# Nanobody substitutions against an I36 peptidase inhibitor

The target was a Nonomuraea protein of peptidase inhibitor family I36, or possibly one domain of it. The site was a surface of loops and neighbouring strands, with proline, glycine and aromatic residues bordered by arginines.

Target sequence: MFGIRASLLALTLALTLAGPAGAADGFGRCPDGHLCLFRDFEGNGTIAWFRAGAPNLEPFGVKDARSAWNRTGRSYCLYASPGYVVHNATVPPGHKENLNPEIAYNSVRAC

Starting nanobody: QVQLVESGGGSVQAGGSLRLSCAASGSVSSLYVMGWFRQAPGKEREGVAALFVGSRKTYYANSVKGRFTVSLDNAKNTVYLQMNSLKPEDTALYYCAAILEPSPYYSGDDEPIYWGQGTQVTVSA

The two are predicted to dock like this:
């Protein structure tokens, strides 16, 4: 976004975000071809995205994520512990979902 | 290119102990996590223990916590799994795994993970 069109982005984002300012938040921030994890429900909060995975989610700010969107053709497994220990959830290809908030999630990999 | 060679599997009666070894060789400077997985017949492969090479932090599956200990001999690039108080349900093919530190330019669809060939552990009642 630049120049006169930067004012259009500010204006057009107001048009696309009437009522909520959710265009800068929510699931839509997830890049195509990636598994996304979000710190909060409904694709909100800190986002991190992965192609292969991560054996420790804490450095990415999405430890114990509350939602996910799998924009890949592969399943992703979430684990309670770092190092892919204790499989707790699977996010199938294309799935966009809230995660169980009583379950720990500390690593992820394509599975 | 990392090669992993497991050893130490065998048969033991319930309540016994075994120590598995996994020697890593090749391009070992990027080793980030060394772990143990197991697969019983007809079951999915499951993570048993993981050790982060730099921090030495360890993590265990609930079914083995308090009975199994993972450790690293850095000089030999060898990770061990000490298995005490073994139960028949610990019977499985045990695999060593090495996970390399992610590179900013790493390619492919899978995380760089290397597997050993596995070593059988059989625990009789």
């Amino acid at each position: 976004m630049f120049g006169i069109r930067a004012s259009l982005l500010a204006l057009t984002l107001a048009l696309t975000l009437a009522g909520p300012a959710g265009a800068a938040d929510g699931f839509g921030r997830c890049p195509d071809g990636h598994l996304c994890l979000f710190r909060d429900f409904e694709g909100n909060g800190t986002i991190a995205w992965f192609r292969a995975g991560a054996p420790n989610l804490e450095p990415f700010g999405v430890k114990d994520a509350r939602s996910a969107w799998n924009r890949t053709g592969r399943s992703y497994c979430l684990y309670a512990s770092p190092g892919y220990v204790v499989h707790n959830a699977t996010v199938p290809p294309g799935h966009k979902e809230n995660l169980n908030p009583e379950i720990a999630y500390n690593s992820v990999r394509a599975c | 290119q990392v090669q992993l060679v497991e050893s130490g599997g065998g048969s033991v009666q319930a309540g016994g102990s075994l120590r598995l070894s996994c020697a890593a060789s090749g391009s070992v400077s990027s080793l980030y996590v060394m772990g143990w997985f197991r697969q019983a017949p007809g079951k999915e492969r499951e993570g048993v223990a993981a050790l982060f090479v730099g921090s030495r932090k360890t993590y265990y599956a609930n079914s083995v916590k308090g009975r199994f200990t993972v450790s690293l001999d850095n000089a030999k690039n060898t990770v061990y799994l000490q298995m005490n108080s073994l139960k028949p349900e610990d019977t499985a093919l045990y695999y060593c795994a090495a996970i390399l530190e992610p590179s900013p330019y790493y390619s492919g669809d899978d995380e760089p993970i290397y597997w050993g060939q596995g070593t059988q552990v059989t625990v009789s009642a």

All structures and binding effects were computed from modelled complexes, and none was measured. Residues were numbered sequentially along each chain, without an antibody numbering scheme.

Initially, binder Y32, V33, A50, F52 and Y59 covered target P55, N56 and S81–G83. Binder F37, I99 and E111 met target Y84, while binder D109 and D110 formed salt bridges with target R51 and R74, respectively.

## CDR1 at target P55 and Y84

In step 1, the V33Y variant looked, by prediction, like a far better binder than the starting design. Valine had reached only target P55, whereas tyrosine also lay against G83 and Y84, probably because a flat ring could span these nearby surfaces. Binder F37 gained target R109, and binder D110 hydrogen-bonded to the target's R51–A52 backbone, although bonds to target R74 and Y84 were lost. This variant became the running best.

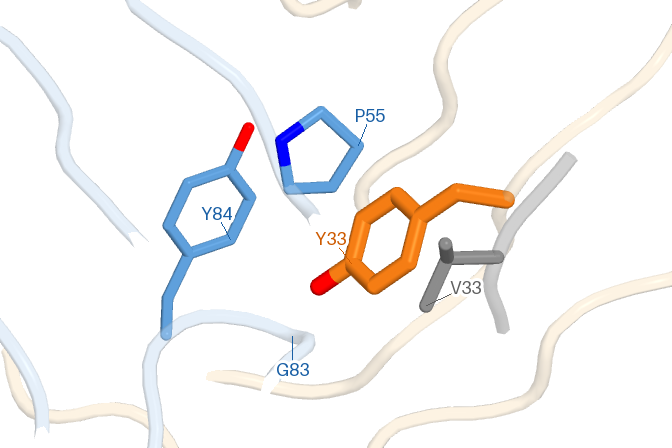
V33Y is shown beside target P55, G83 and Y84, with the old side chain gray, the new one orange and target residues blue. Here and below, any dashes link polar atoms that lie close in one sampled model; a bond that most other predictions lack is treated as absent in the text.

## CDR3 and its surroundings

If R56G in CDR2 and D110G in CDR3 were made together (step 2), the binder was expected to bind worse. Binder position 56 had no stable contact either way. D110 had rested on target F50–G53 and hydrogen-bonded to the backbone there, while glycine only grazed A52 and G53. That loss was the likelier cause, though untested alone, and the pair was discarded.

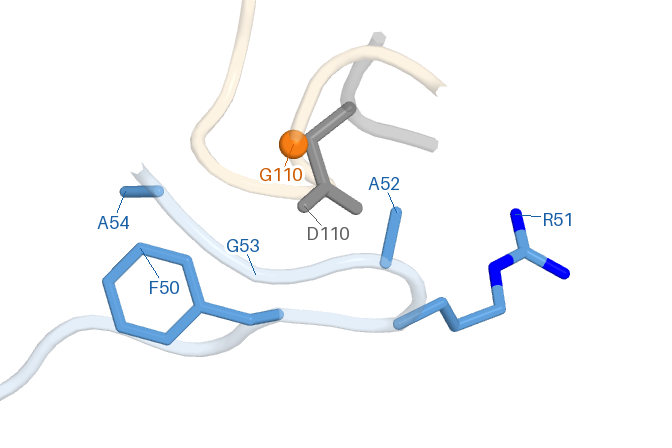
D110G is shown with target F50 through A54.

Against the target, I99A (step 3) made for a better predicted binder. Alanine kept the contact with target P55 but gave up Y84. Binder Y32 reached target N56, binder P102 reached target F60, and the salt bridge to target R51 passed from binder D109 to D110, which lost backbone hydrogen bonds. The smaller side chain may have let the loops settle differently. I99A joined the running best.

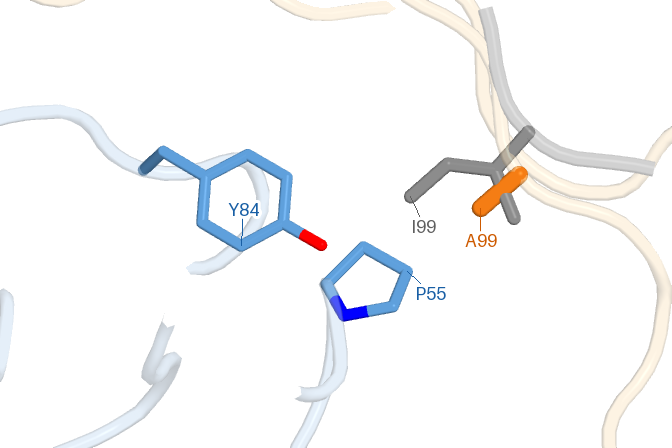
I99A is shown with target P55 and Y84.

Step 4 introduced S103P, and the modelled binder engaged the target about as before. Neither residue held a contact from this CDR3 position. Nearby, binder Y106 gained contacts with target W49 and F60, while S107 left W49 and D110 lost its salt bridge. These shifts apparently balanced, and serine was retained.

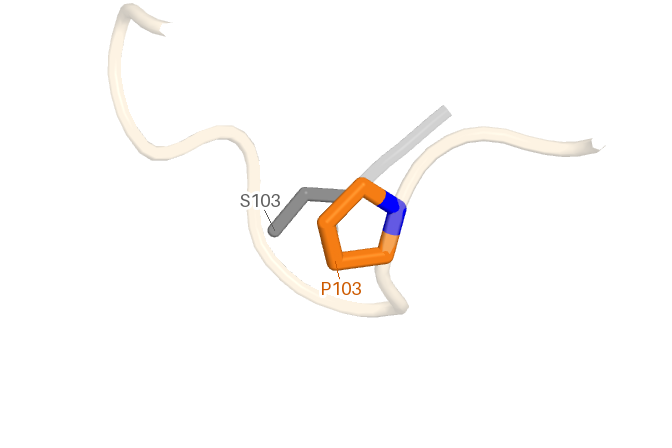
S103P is shown, with no target residue close enough to draw.

With I113P in place (step 5), predicted binding fell sharply. Isoleucine had lain against target A52, Y84 and R109, but proline kept only Y84, and the binder's D110 salt bridge disappeared. Proline's shorter reach and constrained backbone probably suited this end of CDR3 poorly, so isoleucine stayed.

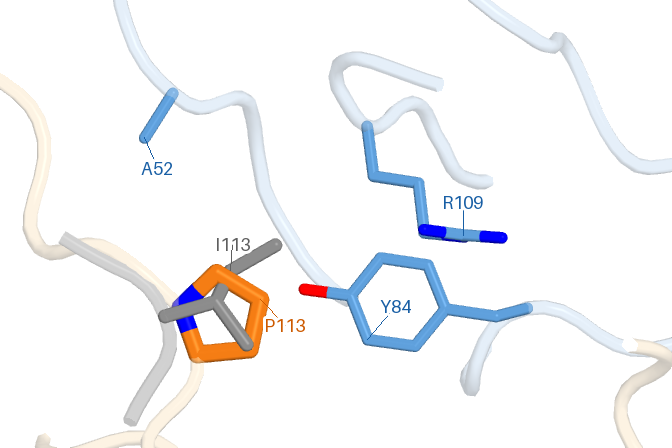
I113P is shown with target A52, Y84 and R109.

## Binder position 33 and the CDR3 loop

In step 6, the Y33W variant looked like a far worse binder than the running best in the models, and was dropped. No reliable pose emerged to explain this. The larger indole may not have fitted where tyrosine met target P55, G83 and Y84.

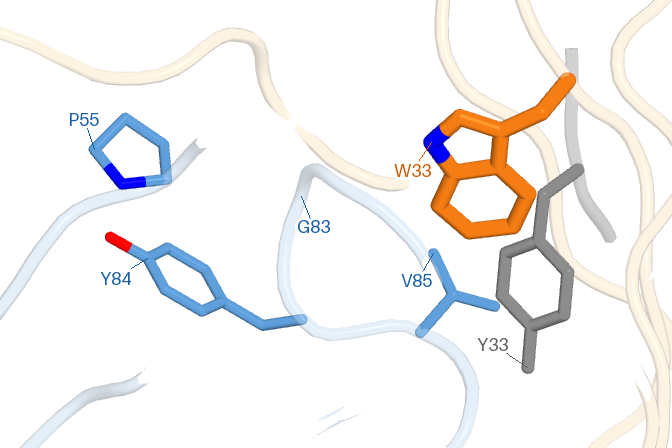
Y33W is shown with target P55, G83, Y84 and V85.

If S107I and P112D were combined in CDR3 (step 7), the binder was predicted to bind worse. Isoleucine lost serine's contact with target W49, and aspartate, like proline, only brushed the target near A52. Binder A99 also left target P55. Either the added bulk or the loss of proline's rigidity could have disturbed the loop, and neither substitution was kept.

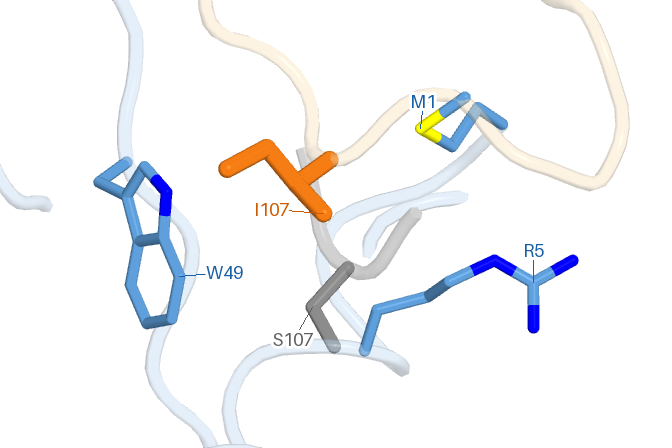
S107I is shown with target M1, R5 and W49, the old binder laid onto the new pose.

Against the target, G108S (step 8) made for an essentially unchanged binder in the calculations. Glycine had skimmed target W49 and F60. Serine settled against F60, but binder S107 lost W49, suggesting an even exchange. The running best kept glycine.

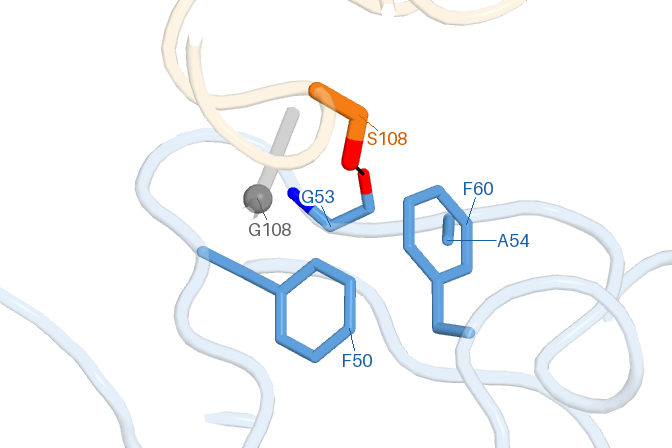
G108S is shown with target F50, G53, A54 and F60, the old binder laid onto the new pose.

Step 9 paired Y33K with P102I, and the binder was predicted to engage the target far less readily. The complex could not be modelled with confidence, and the pair was rejected. A flexible, charged lysine was plausibly a poor replacement for the ring on target P55 and Y84, but the proline on target F60 had been replaced too.

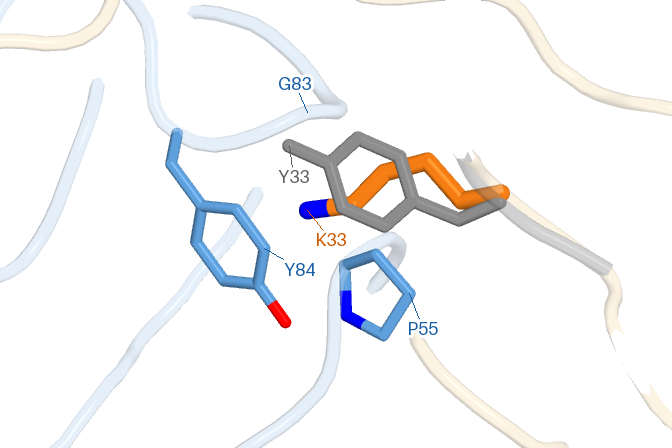
Y33K is shown with target P55, G83 and Y84, the variant laid onto the earlier design's pose.

With Y33F in place (step 10), computed binding fell. Phenylalanine touched the same target residues as tyrosine, and no hydrogen bond had been identified for the hydroxyl, so local contacts did not explain the result. Indirect effects were possible: binder A99 and S107 lost their contacts, and D110 traded its salt bridge for bonds to the target backbone. Tyrosine was retained.

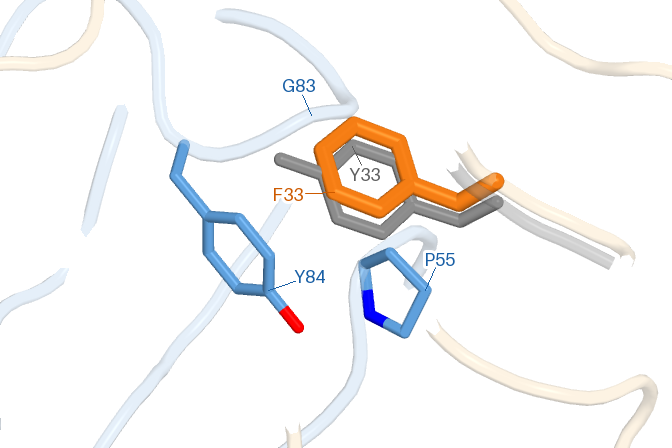
Y33F is shown with target P55, G83 and Y84.

## CDR2 at target P82

In step 11, the Y59Q variant looked like a worse predicted binder than the running best and was set aside. Glutamine preserved the contact with target P82 and added S81, while binder D110 lost its salt bridge. An aromatic face probably complemented the proline ring better than a flexible amide did.

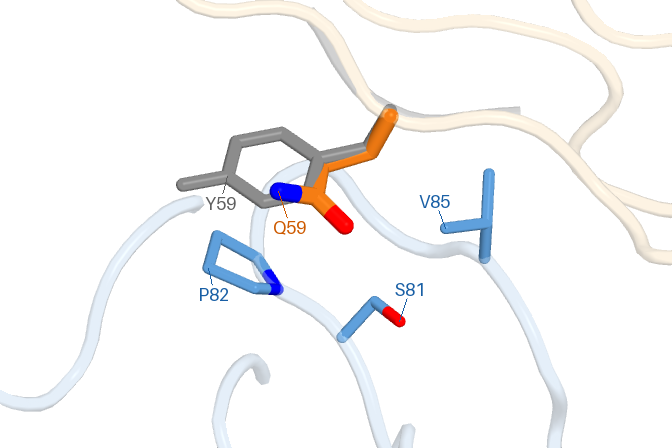
Y59Q is shown with target S81, P82 and V85.

If Y59R and P102V were made together (step 12), the binder was expected to bind far worse. No dependable pose was obtained. The pair replaced the rings facing target P82 and F60, and their separate effects could not be resolved. Both were discarded.

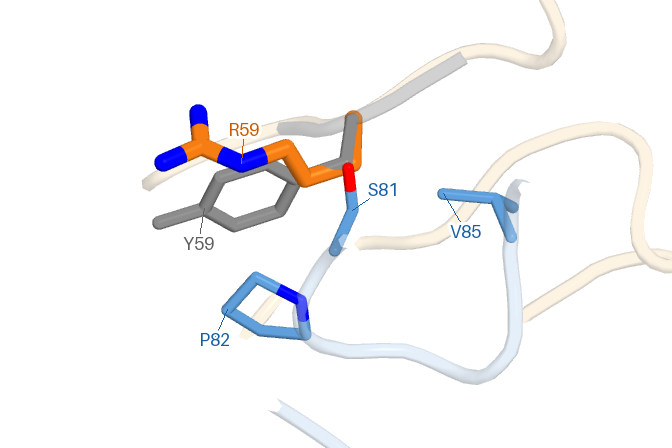
Y59R is shown with target S81, P82 and V85, the variant laid onto the earlier design's pose.

Against the target, F52Y (step 13) made for a far worse predicted binder, whose placement was uncertain. Phenylalanine had nestled among target P55, N56, P82 and G83, where an added hydroxyl may have lacked room or a polar partner. Phenylalanine stayed.

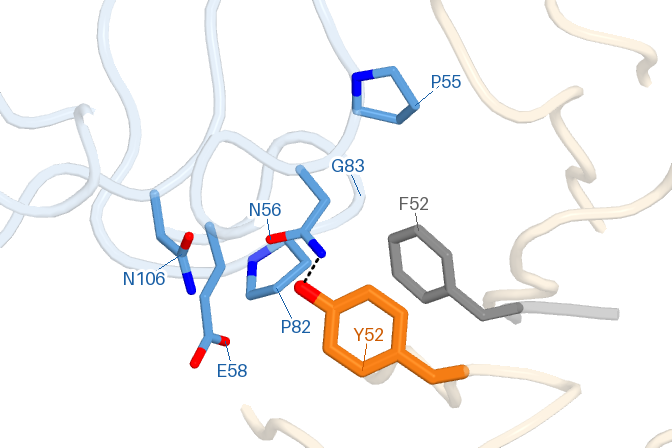
F52Y is shown with target P55, N56, E58, P82, G83 and N106.

## Target W49, F60 and the P55 surface

Step 14 combined P104N and Y105W in CDR3, and the modelled binder engaged the target more readily. Neither original residue had held a contact. Tryptophan now lay on target P59 and F60, and asparagine grazed F60. Binder Y106 and G108 paired their backbones with that of target W49, to which S107 also hydrogen-bonded, while the D110 salt bridge was lost. The indole may have supplied nonpolar packing while removal of proline freed the loop, but neither was tested alone. Both entered the running best.

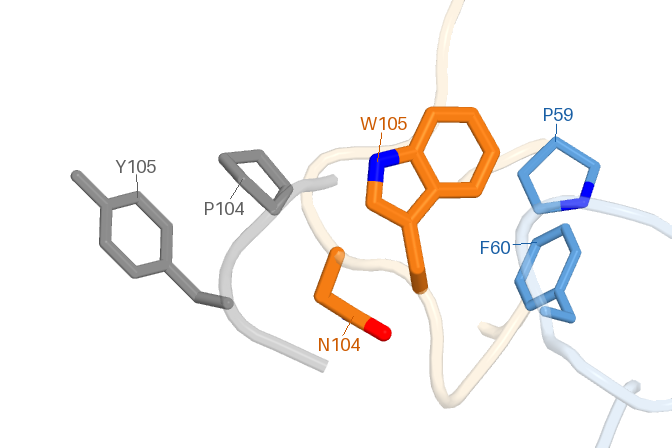
Y105W and P104N are shown with target P59 and F60, the old binder laid onto the new pose.

With F52L in place (step 15), predicted binding fell. Leucine kept target P82 but lost P55, N56 and G83, and binder Y106 no longer rested on target W49. Together with F52Y, this suggested a space matched closely to an unsubstituted phenyl ring, which was retained.

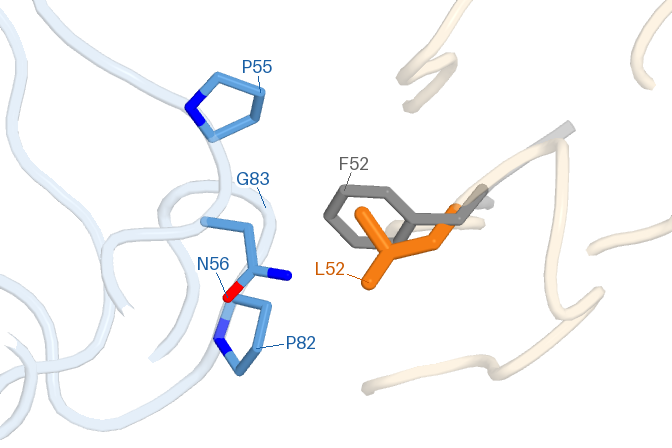
F52L is shown with target P55, N56, P82 and G83.

In step 16, the Y32V variant looked like a worse binder than the running best in the models. Tyrosine had covered target P55 and N56 from CDR1, whereas the shorter valine scarcely reached P55. Binder Y106, S107 and D109 lost hydrogen bonds to target W49 and H34, which new contacts at target R51 and A52 apparently did not offset. Y32V was rejected.

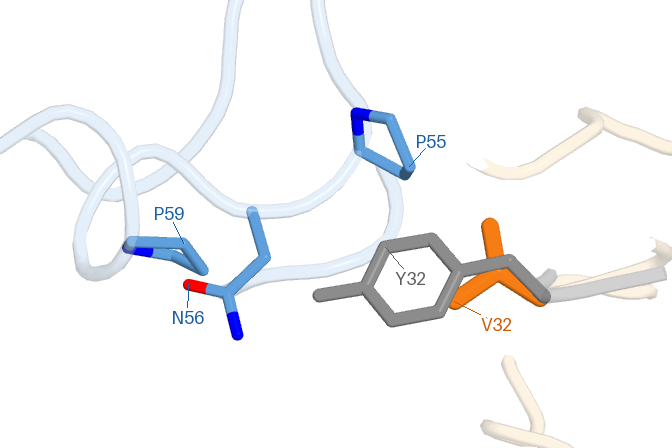
Y32V is shown with target P55, N56 and P59.

## The interface as a whole

The best design, from step 14, carried V33Y, I99A, P104N and Y105W. It was predicted to bind far better than the starting nanobody, with a confidently modelled interface.

Final sequence: QVQLVESGGGSVQAGGSLRLSCAASGSVSSLYYMGWFRQAPGKEREGVAALFVGSRKTYYANSVKGRFTVSLDNAKNTVYLQMNSLKPEDTALYYCAAALEPSNWYSGDDEPIYWGQGTQVTVSA

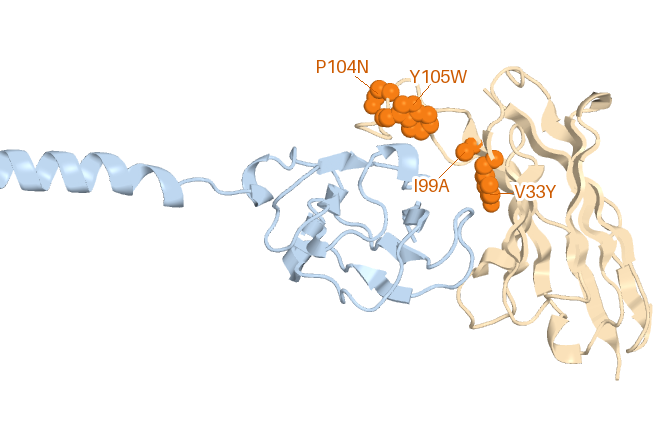
The final complex is shown with the target pale blue, the binder pale orange and side chains differing from the start as orange spheres.

The predictions favored aromatic rings over target P55, N56 and P82–Y84: tyrosine at binder positions 32, 33 and 59, and phenylalanine at 52. Fit appeared to matter more than size, since even close aromatic relatives fared worse at 33 and 52. Binder position 99 favored alanine over isoleucine, while I113, alongside framework F37, supplied nonpolar bulk against target Y84 and R109.

In CDR3, the models favored the N104–W105 pair, with W105 on target P59 and F60, P102 also on F60, and residues 106–108 hydrogen-bonded to target W49. Salt bridges appeared dispensable, as the final interface had none. The substitutions to avoid were tryptophan or phenylalanine at binder position 33, tyrosine or leucine at 52, valine at 32, glutamine at 59 and proline at 113. Replacing binder P102, S107 or D110 also looked unfavorable, although each was changed only alongside another residue.